Single changes in a nanobody against ribosomal RNA small subunit methyltransferase D

The target is ribosomal RNA small subunit methyltransferase D, from the Terrabacteria group: MTRIVAGVAGGRRLRVPPAGTRPTSDRVREALFSMLCARMDFDGIRVLDLYAGSGALGLEALSRGASHALLVESDRKAAAVVRGNIADLGLPGAELRPGTVSSVLSTPPAEPYDLVLSDPPYALDAIQITADLTALTTNNWLYPDALVVVERATRSPETTWPPGFSPQRTRRYGETRIESADYEPR

The starting binder is a nanobody, numbered sequentially along its chain: QVQLQESGGGLVQAGGSLRLSCAASGTSFRLRRFGWYRQAPGKERELVASISRLGSTNYADSVKGRFTISRDNAKNTVYLQMNSLKPEDTAVYYCAVLAFNLETNTYEPLYWGQGTQVTVSS

In silico complex, binder last:
């Protein structure tokens, strides 16, 4: 069962895509947000949820005080699930962006983001993950000091952080690896 | 890594004013919530005031209307303006970075400064 862990929508259930249910997602999400709460005050932050799936990450951030979450999802069925979850929760600031991550990141946003949460499919090539990170910097998606988080399978290649990122300690939760970096532009 | 350096403490007569400063380094200041705490002799450390990343404030009842917390993101500094000081305000004042604790559903200090003494004489 997937649910919002904490905040104004804490305890609320989320619909999941039929083929996209991941065991332990609530537990990993709880651990991730415990780490994030130790690094930042969620009051009014702008969140970018790449490879959104059900929207669980971005919606969790909104529940905890984010003012805006852009939820990027290319799969039509998953996007419909995100739309349903947005409607059900009624959290202000949720925005579904249908499309691929590469396509969305190719155009600069109207306003940069404080937090990026990227949970790509395990099969996604590591080169594409680095390309996403490069696009974040090249196309002005990040405020200075923004935190970028990449969730991978523990056995996946480690993330190659482009220039401008200051990587932090990697965290492991069973078969899930959480990598993060601060954005420190020159 | 995270360092908090308080300044501005000292001796002041009752009814006087002081302004405390807390310079922060080793952290992304604009993304942090801060608080001022105080500890009088023989007492537990208590929250005096807090300020969110966006500037929303909260005050202990004992200081409302007399103390003002503020922040300057350009200078990575948090301030506590203390007016109408009373002998009861005598304490060591500590700056803190606050983090949300999911188990208690409250903001709690994560990092502390070394403190600055405020003494209010009658």
């Amino acid at each position: 069962m997937t649910r919002i862990v904490a905040g104004v929508a804490g305890g609320r259930r989320l619909r999941v895509p039929p083929a996209g249910t991941r065991p332990t997602s609530d537990r990993v999400r709880e651990a991730l947000f415990s780490m994030l709460c130790a690094r930042m005050d969620f009051d009014g932050i702008r969140v970018l949820d790449l490879y959104a799936g059900s929207g669980a990450l971005g919606l969790e951030a909104l529940s905890r005080g984010a003012s805006h979450a852009l939820l990027v999802e290319s799969d039509r069925k998953a996007a419909a699930v995100v739309r349903g979850n947005i409607a059900d929760l009624g959290l202000p600031g949720a925005e579904l962006r249908p499309g691929t991550v590469s396509s969305v990141l190719s155009t600069p946003p109207a306003e940069p983001y404080d937090l990026v949460l990227s949970d790509p499919p395990y099969a996604l090539d590591a080169i594409q993950i680095t390309a996403d990170l490069t696009a974040l910097t090249t196309n002005n998606w990040l405020y200075p000091d923004a935190l970028v988080v990449v969730e991978r399978a523990t056995r996946s290649p480690e993330t190659t952080w482009p220039p401008g990122f200051s990587p932090q300690r990697t965290r492991r939760y069973g078969e899930t690896r959480i990598e993060s970096a601060d954005y420190e532009p020159r | 890594q995270v360092q908090l350096q308080e300044s501005g403490g000292g001796l002041v007569q009752a009814g006087g004013s002081l302004r405390l400063s807390c310079a922060a380094s080793g952290t992304s200041f604009r993304l942090r919530r801060f608080g001022w705490y105080r500890q009088a002799p023989g007492k537990e450390r208590e929250l005096v005031a807090s300020i969110s990343r966006l500037g929303s404030t909260n005050y202990a009842d004992s200081v409302k209307g007399r103390f003002t917390i503020s922040r300057d993101n350009a200078k990575n500094t948090v301030y506590l303006q203390m007016n109408s000081l009373k002998p009861e305000d005598t304490a060591v004042y500590y700056c803190a970075v606050l983090a949300f604790n999911l188990e208690t559903n409250t903001y709690e200090p994560l990092y502390w400064g070394q403190g600055t003494q405020v003494t209010v004489s009658s």

Every structure here, and every gain, loss or neutral effect, is a computational estimate rather than a measurement.

Round 1. We begin with serine in place of Leu110, in the binder's CDR3 loop, and predicted affinity falls sharply. The leucine rests against Ala38, in a helix of the target, whereas serine makes no lasting contact. It is probably too short to reach. The starting design remains the current lead.

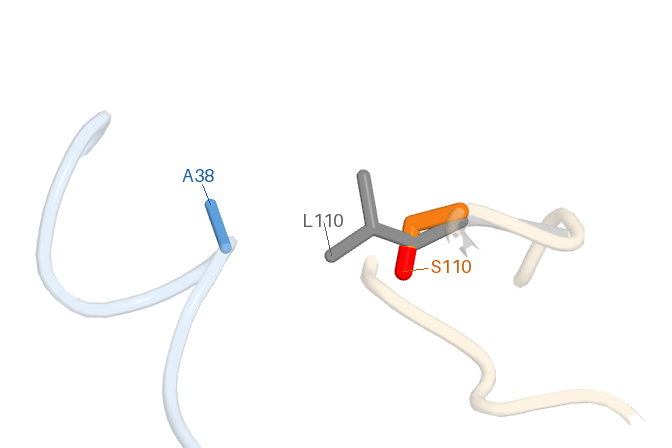
Serine in place of Leu110 near target Ala38, with the old side chain in gray, the new one in orange and the target in blue. Each close-up shows one of several predicted models, with close polar atoms joined by dashes; the text goes by what most predictions agree on, which may be fewer bonds.

Round 2. Tyrosine in place of Arg32, in CDR1, is predicted to be strongly deleterious. The arginine lies against target Arg39 and hydrogen-bonds to the backbone of Ala38 and Arg39. Tyrosine keeps the packing but loses those bonds, which suggests that bulk alone is not enough. Elsewhere, binder Thr27 gains a hydrogen bond to target Asp182, while binder Ser28 leaves target Asp145.

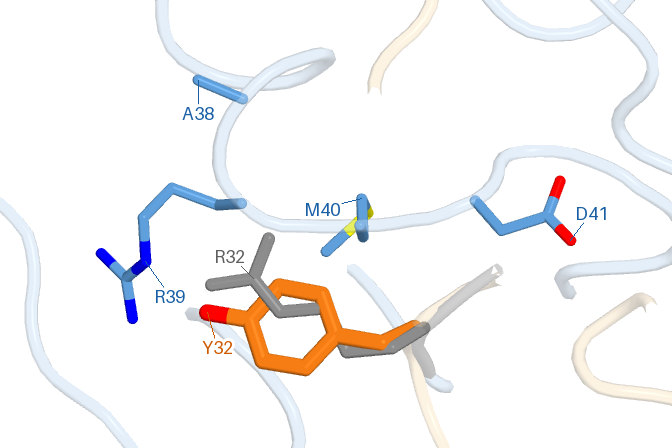
Tyrosine in place of Arg32, with target Ala38, Arg39, Met40 and Asp41.

Round 3. With arginine in place of Tyr107, in CDR3, the predicted effect is negative. A positive charge near the target's Asp41 might look attractive, but both side chains only graze that residue. The contacts do not explain this loss.

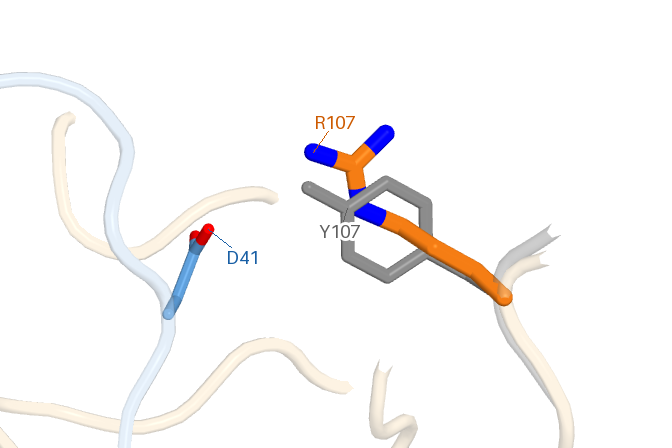
Arginine in place of Tyr107, with target Asp41.

Round 4. Leucine in place of Ser52, in CDR2, is expected to hurt a great deal. The serine hydrogen-bonds to Asp43, in a target loop, and a leucine side chain cannot do that. A bulky hydrophobic group may sit badly beside the carboxylate, but the modelled arrangement is too uncertain to show what happens.

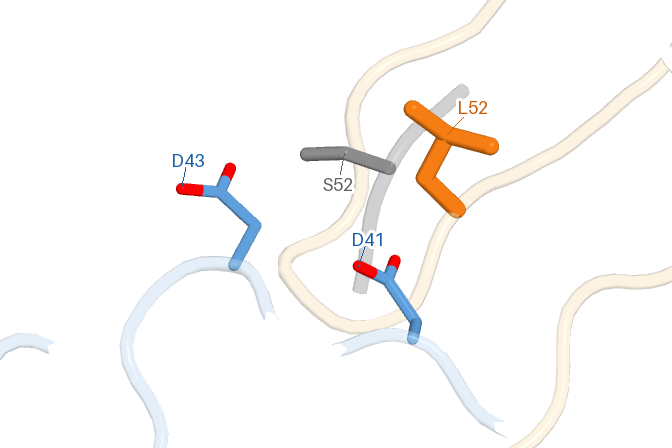
Leucine in place of Ser52, with target Asp41 and Asp43.

Round 5. Next comes asparagine in place of Leu54, also in CDR2, and predicted affinity rises. Both residues lie against target Asp43, and a polar amide is plausibly a better neighbour for that charge. Other contacts shift too, so the cause is uncertain: binder Leu102 settles against target Glu30, and binder Arg53 loses its salt bridge to target Asp114. This design becomes the current lead.

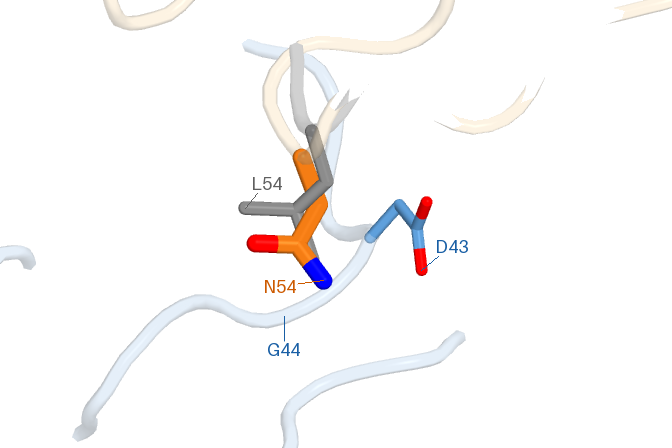
Asparagine in place of Leu54, with target Asp43 and Gly44.

Round 6. Alanine in place of Arg32 has a large negative predicted effect. The hold on target Ala38 and Arg39 disappears, leaving only a glancing touch on Asp41. The binder's Ser28, Asn54 and Leu102 also lose their packing, although the salt bridge from its Arg53 to target Asp114 returns. The long side chain at position 32 may help seat the wider interface.

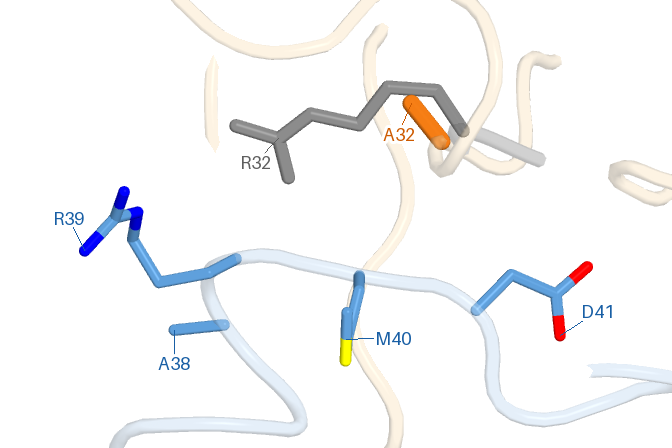
Alanine in place of Arg32, with target Ala38, Arg39, Met40 and Asp41.

Round 7. Serine in place of Leu102, in CDR3, is predicted to be beneficial. The leucine sits against target Glu30, while serine merely brushes target Ala6 and Arg64. No firm new contact accounts for the gain, though removing a greasy group from beside a carboxylate may help. The current lead now carries both Asn54 and Ser102.

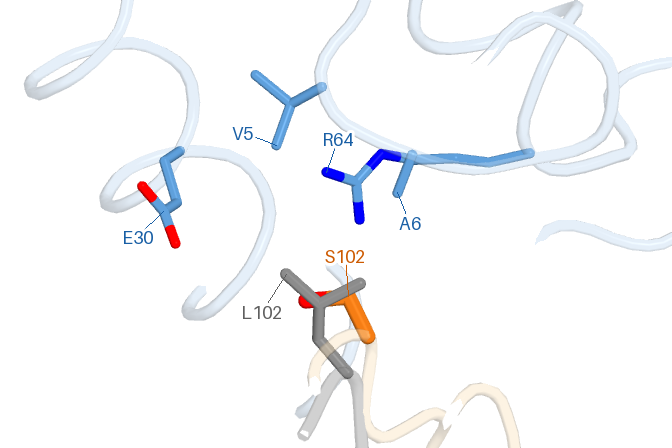
Serine in place of Leu102, with target Val5, Ala6, Glu30 and Arg64.

Round 8. With serine in place of Arg30, in CDR1, predicted affinity falls steeply. The arginine forms a salt bridge with target Asp114, leans on Tyr143 and hydrogen-bonds to the backbone of Pro144. Serine, short and uncharged, only skims target Asp145, and the binder's Ser28 and Leu31 lose packing in the same region. Arg30 appears to anchor this side of the interface.

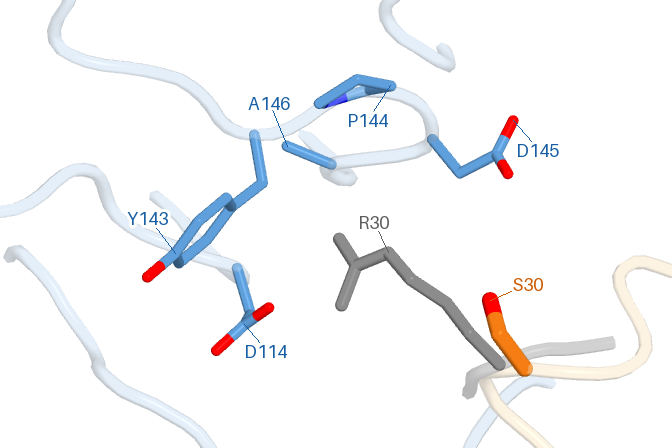
Serine in place of Arg30, with target Asp114, Tyr143, Pro144 and Asp145.

Round 9. Alanine in place of Arg32 comes up again, now in the lead containing Ser102, and it is predicted to be highly deleterious. The contacts with target Ala38 and Arg39 vanish as before, and this time binder Leu31 comes away from target Asp145. The change in CDR3 has evidently not eased the dependence on Arg32.

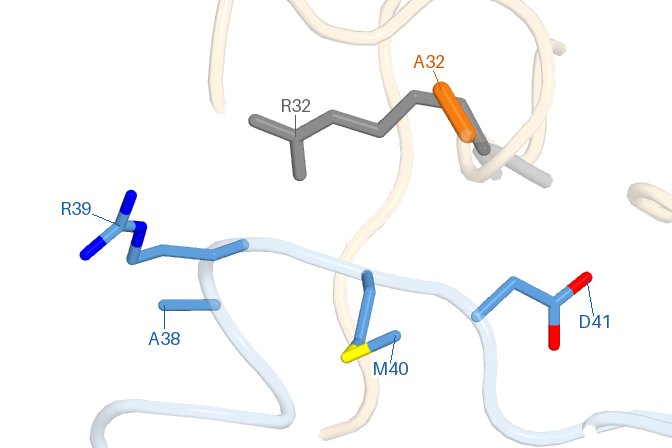
Alanine in place of Arg32, beside the target stretch from Ala38 to Asp41.

Round 10. For asparagine in place of Ser52, the predicted effect is strongly negative. The hydrogen bond to target Asp43 survives, but the neighbouring binder Arg53 loses its hydrogen bonds to target Asp41 and Asp43, along with its packing against Asp43. Added salt bridges, from binder Arg33 to Asp43 and from Arg53 to target Asp114, do not compensate. Taken with the leucine result, this suggests that position 52 must stay small.

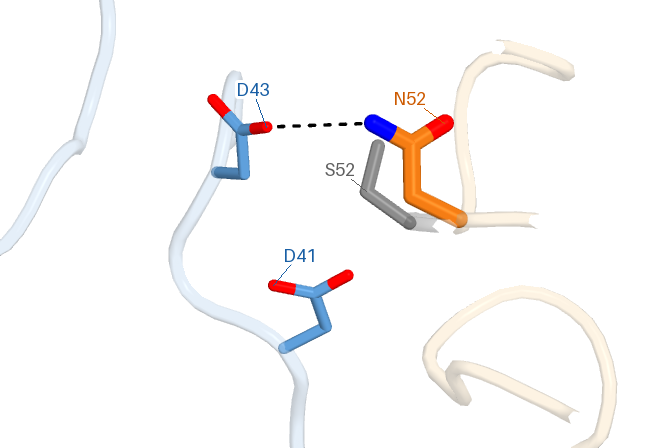
Asparagine in place of Ser52, with target Asp41 and Asp43.

Round 11. Asparagine in place of Ser28, in CDR1, is expected to hurt. Like serine, it lies against target Asp145, and it even adds a hydrogen bond to that residue's backbone. However, binder Leu31 loses its own contact with Asp145, so the new bond may come at the expense of a neighbour's fit.

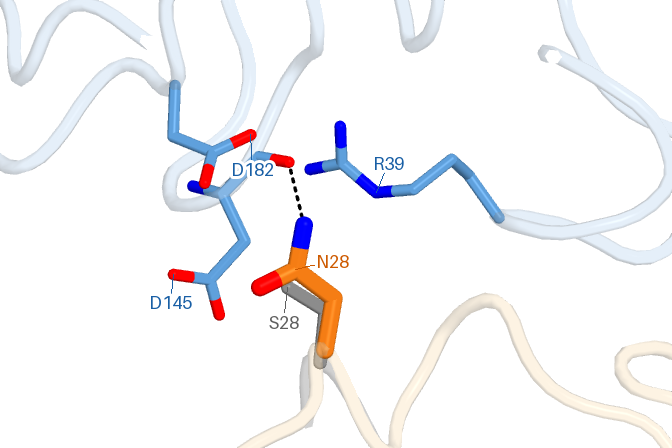
Asparagine in place of Ser28, with target Arg39, Asp145 and Asp182.

Round 12. Now we have lysine in place of Arg33, in CDR1, and predicted affinity falls a long way. Lysine keeps the charge and still touches target Asp41, but it loses arginine's salt bridge there. The binder's Ser52 and Arg53 also lose contacts with target Asp43, even as Tyr107 gains a hydrogen bond to target Asp41 and Arg53 pairs with target Asp114. The shape of arginine's flat guanidinium group seems to matter as well as its charge.

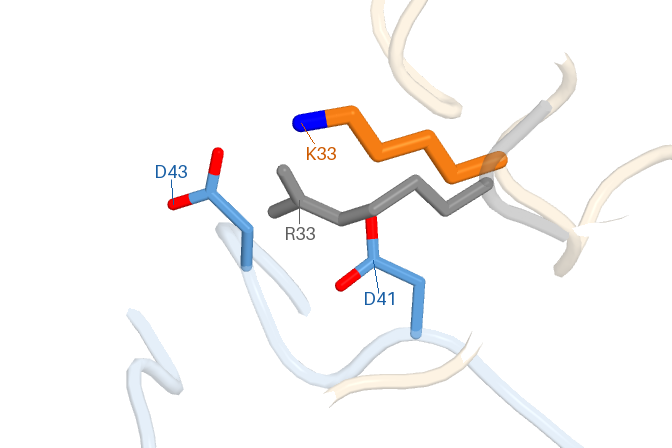
Lysine in place of Arg33, with target Asp41 and Asp43.

Round 13. Asparagine in place of Arg32 is expected to hurt badly. Its amide can donate hydrogen bonds, yet it makes only faint contact with target Arg39 and Asp41, and the bonds to the helix backbone are gone. As with tyrosine and alanine, the likely problem is that no donor arrives where arginine puts its tip.

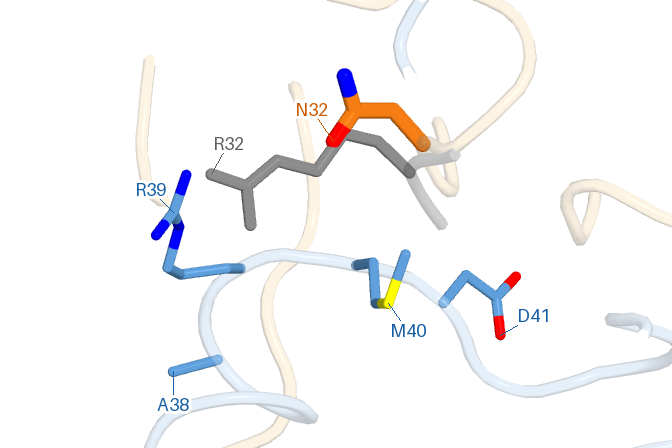
Asparagine in place of Arg32, with target Ala38, Arg39, Met40 and Asp41.

Round 14. Glutamine in place of Leu110 is predicted to be roughly neutral. It trades packing against target Ala38 for a hydrogen bond to that residue's backbone. Set beside the earlier serine, this suggests that reaching Ala38 matters more than the kind of contact. The current lead keeps its leucine.

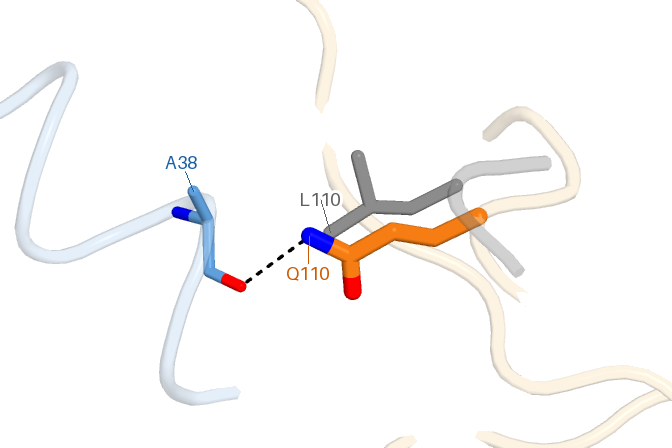
Glutamine in place of Leu110, with target Ala38.

Round 15. Tryptophan in place of Arg30 has a strongly negative predicted effect. The ring settles against target Asp145 but replaces none of arginine's contacts with Asp114, Tyr143 and Pro144. Binder Leu31 also loses touch with target Asp114 and Asp145. Since both small and large uncharged residues fare poorly here, arginine's charge and hydrogen bonding are probably what count.

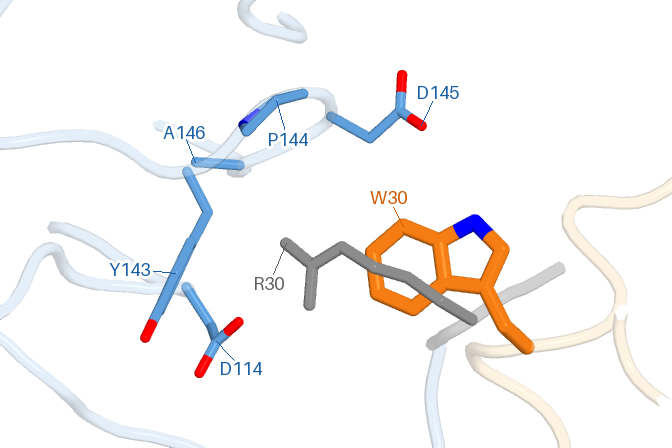
Tryptophan in place of Arg30, with target Asp114, Tyr143, Pro144 and Asp145.

Round 16. With glutamate in place of Arg53, in CDR2, predicted affinity falls heavily. The arginine lies across target Asp41, Asp43 and Ile45. It hydrogen-bonds to the backbone of Asp43 and Gly44, while its own backbone bonds to Asp41. The glutamate variant cannot be placed reliably, so repulsion from this acidic loop is a reasonable explanation but only an inference.

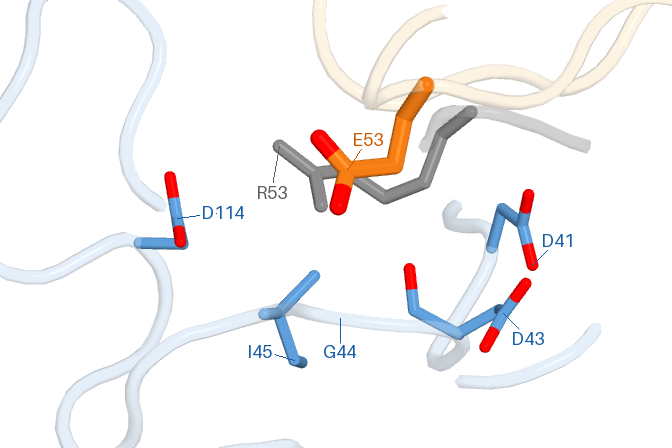
Glutamate in place of Arg53, with target Asp41, Asp43, Gly44, Ile45 and Asp114.

The best design overall carries asparagine in place of Leu54 and serine in place of Leu102. Its predicted affinity is far above that of the start, and its interface is modelled with confidence.

Its sequence is: QVQLQESGGGLVQAGGSLRLSCAASGTSFRLRRFGWYRQAPGKERELVASISRNGSTNYADSVKGRFTISRDNAKNTVYLQMNSLKPEDTAVYYCAVLAFNSETNTYEPLYWGQGTQVTVSS

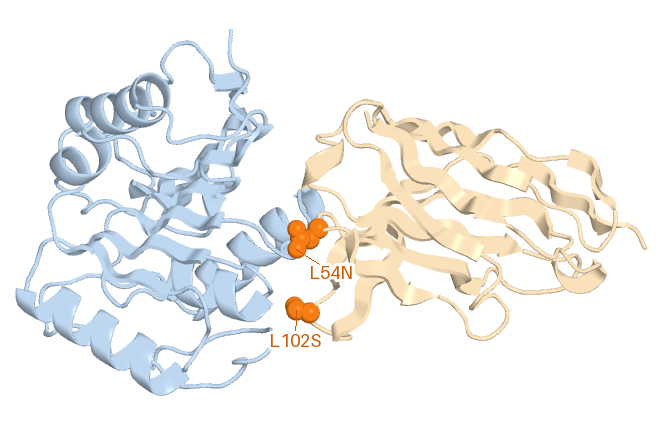
The final complex, with the target in pale blue, the binder in pale orange and the side chains that differ from the start as orange spheres.

So what does this target want from a binder? The predictions favor arginines in CDR1 and CDR2, matched to the target's aspartates and accessible backbone. Binder Arg30 engages target Asp114, Tyr143 and Pro144, and Arg32 holds the target helix at Ala38 and Arg39. Arg33 pairs with target Asp41, and Arg53 spans the target loop from Asp41 to Ile45. Every replacement tried at these positions is predicted to be strongly deleterious, even lysine at 33.

Around that core, the predictions favor small serines at binder positions 52 and 28, and a side chain at 110 long enough to reach target Ala38, whether leucine or glutamine. At 54 and 102, near acidic target residues, they prefer asparagine and serine respectively to leucine, and at 107 they prefer tyrosine to arginine. In the final model, binder Leu31 nestles against target Met40, Asp114 and Asp145 and shares a backbone hydrogen bond with Asp41, while binder Phe100 meets target Cys37. Neither position is tested by a change.

The predictions argue against an acidic residue at 53, against leucine at 52, 54 or 102, and against enlarging a small residue for the sake of a hydrogen bond when its neighbours may lose their own contacts.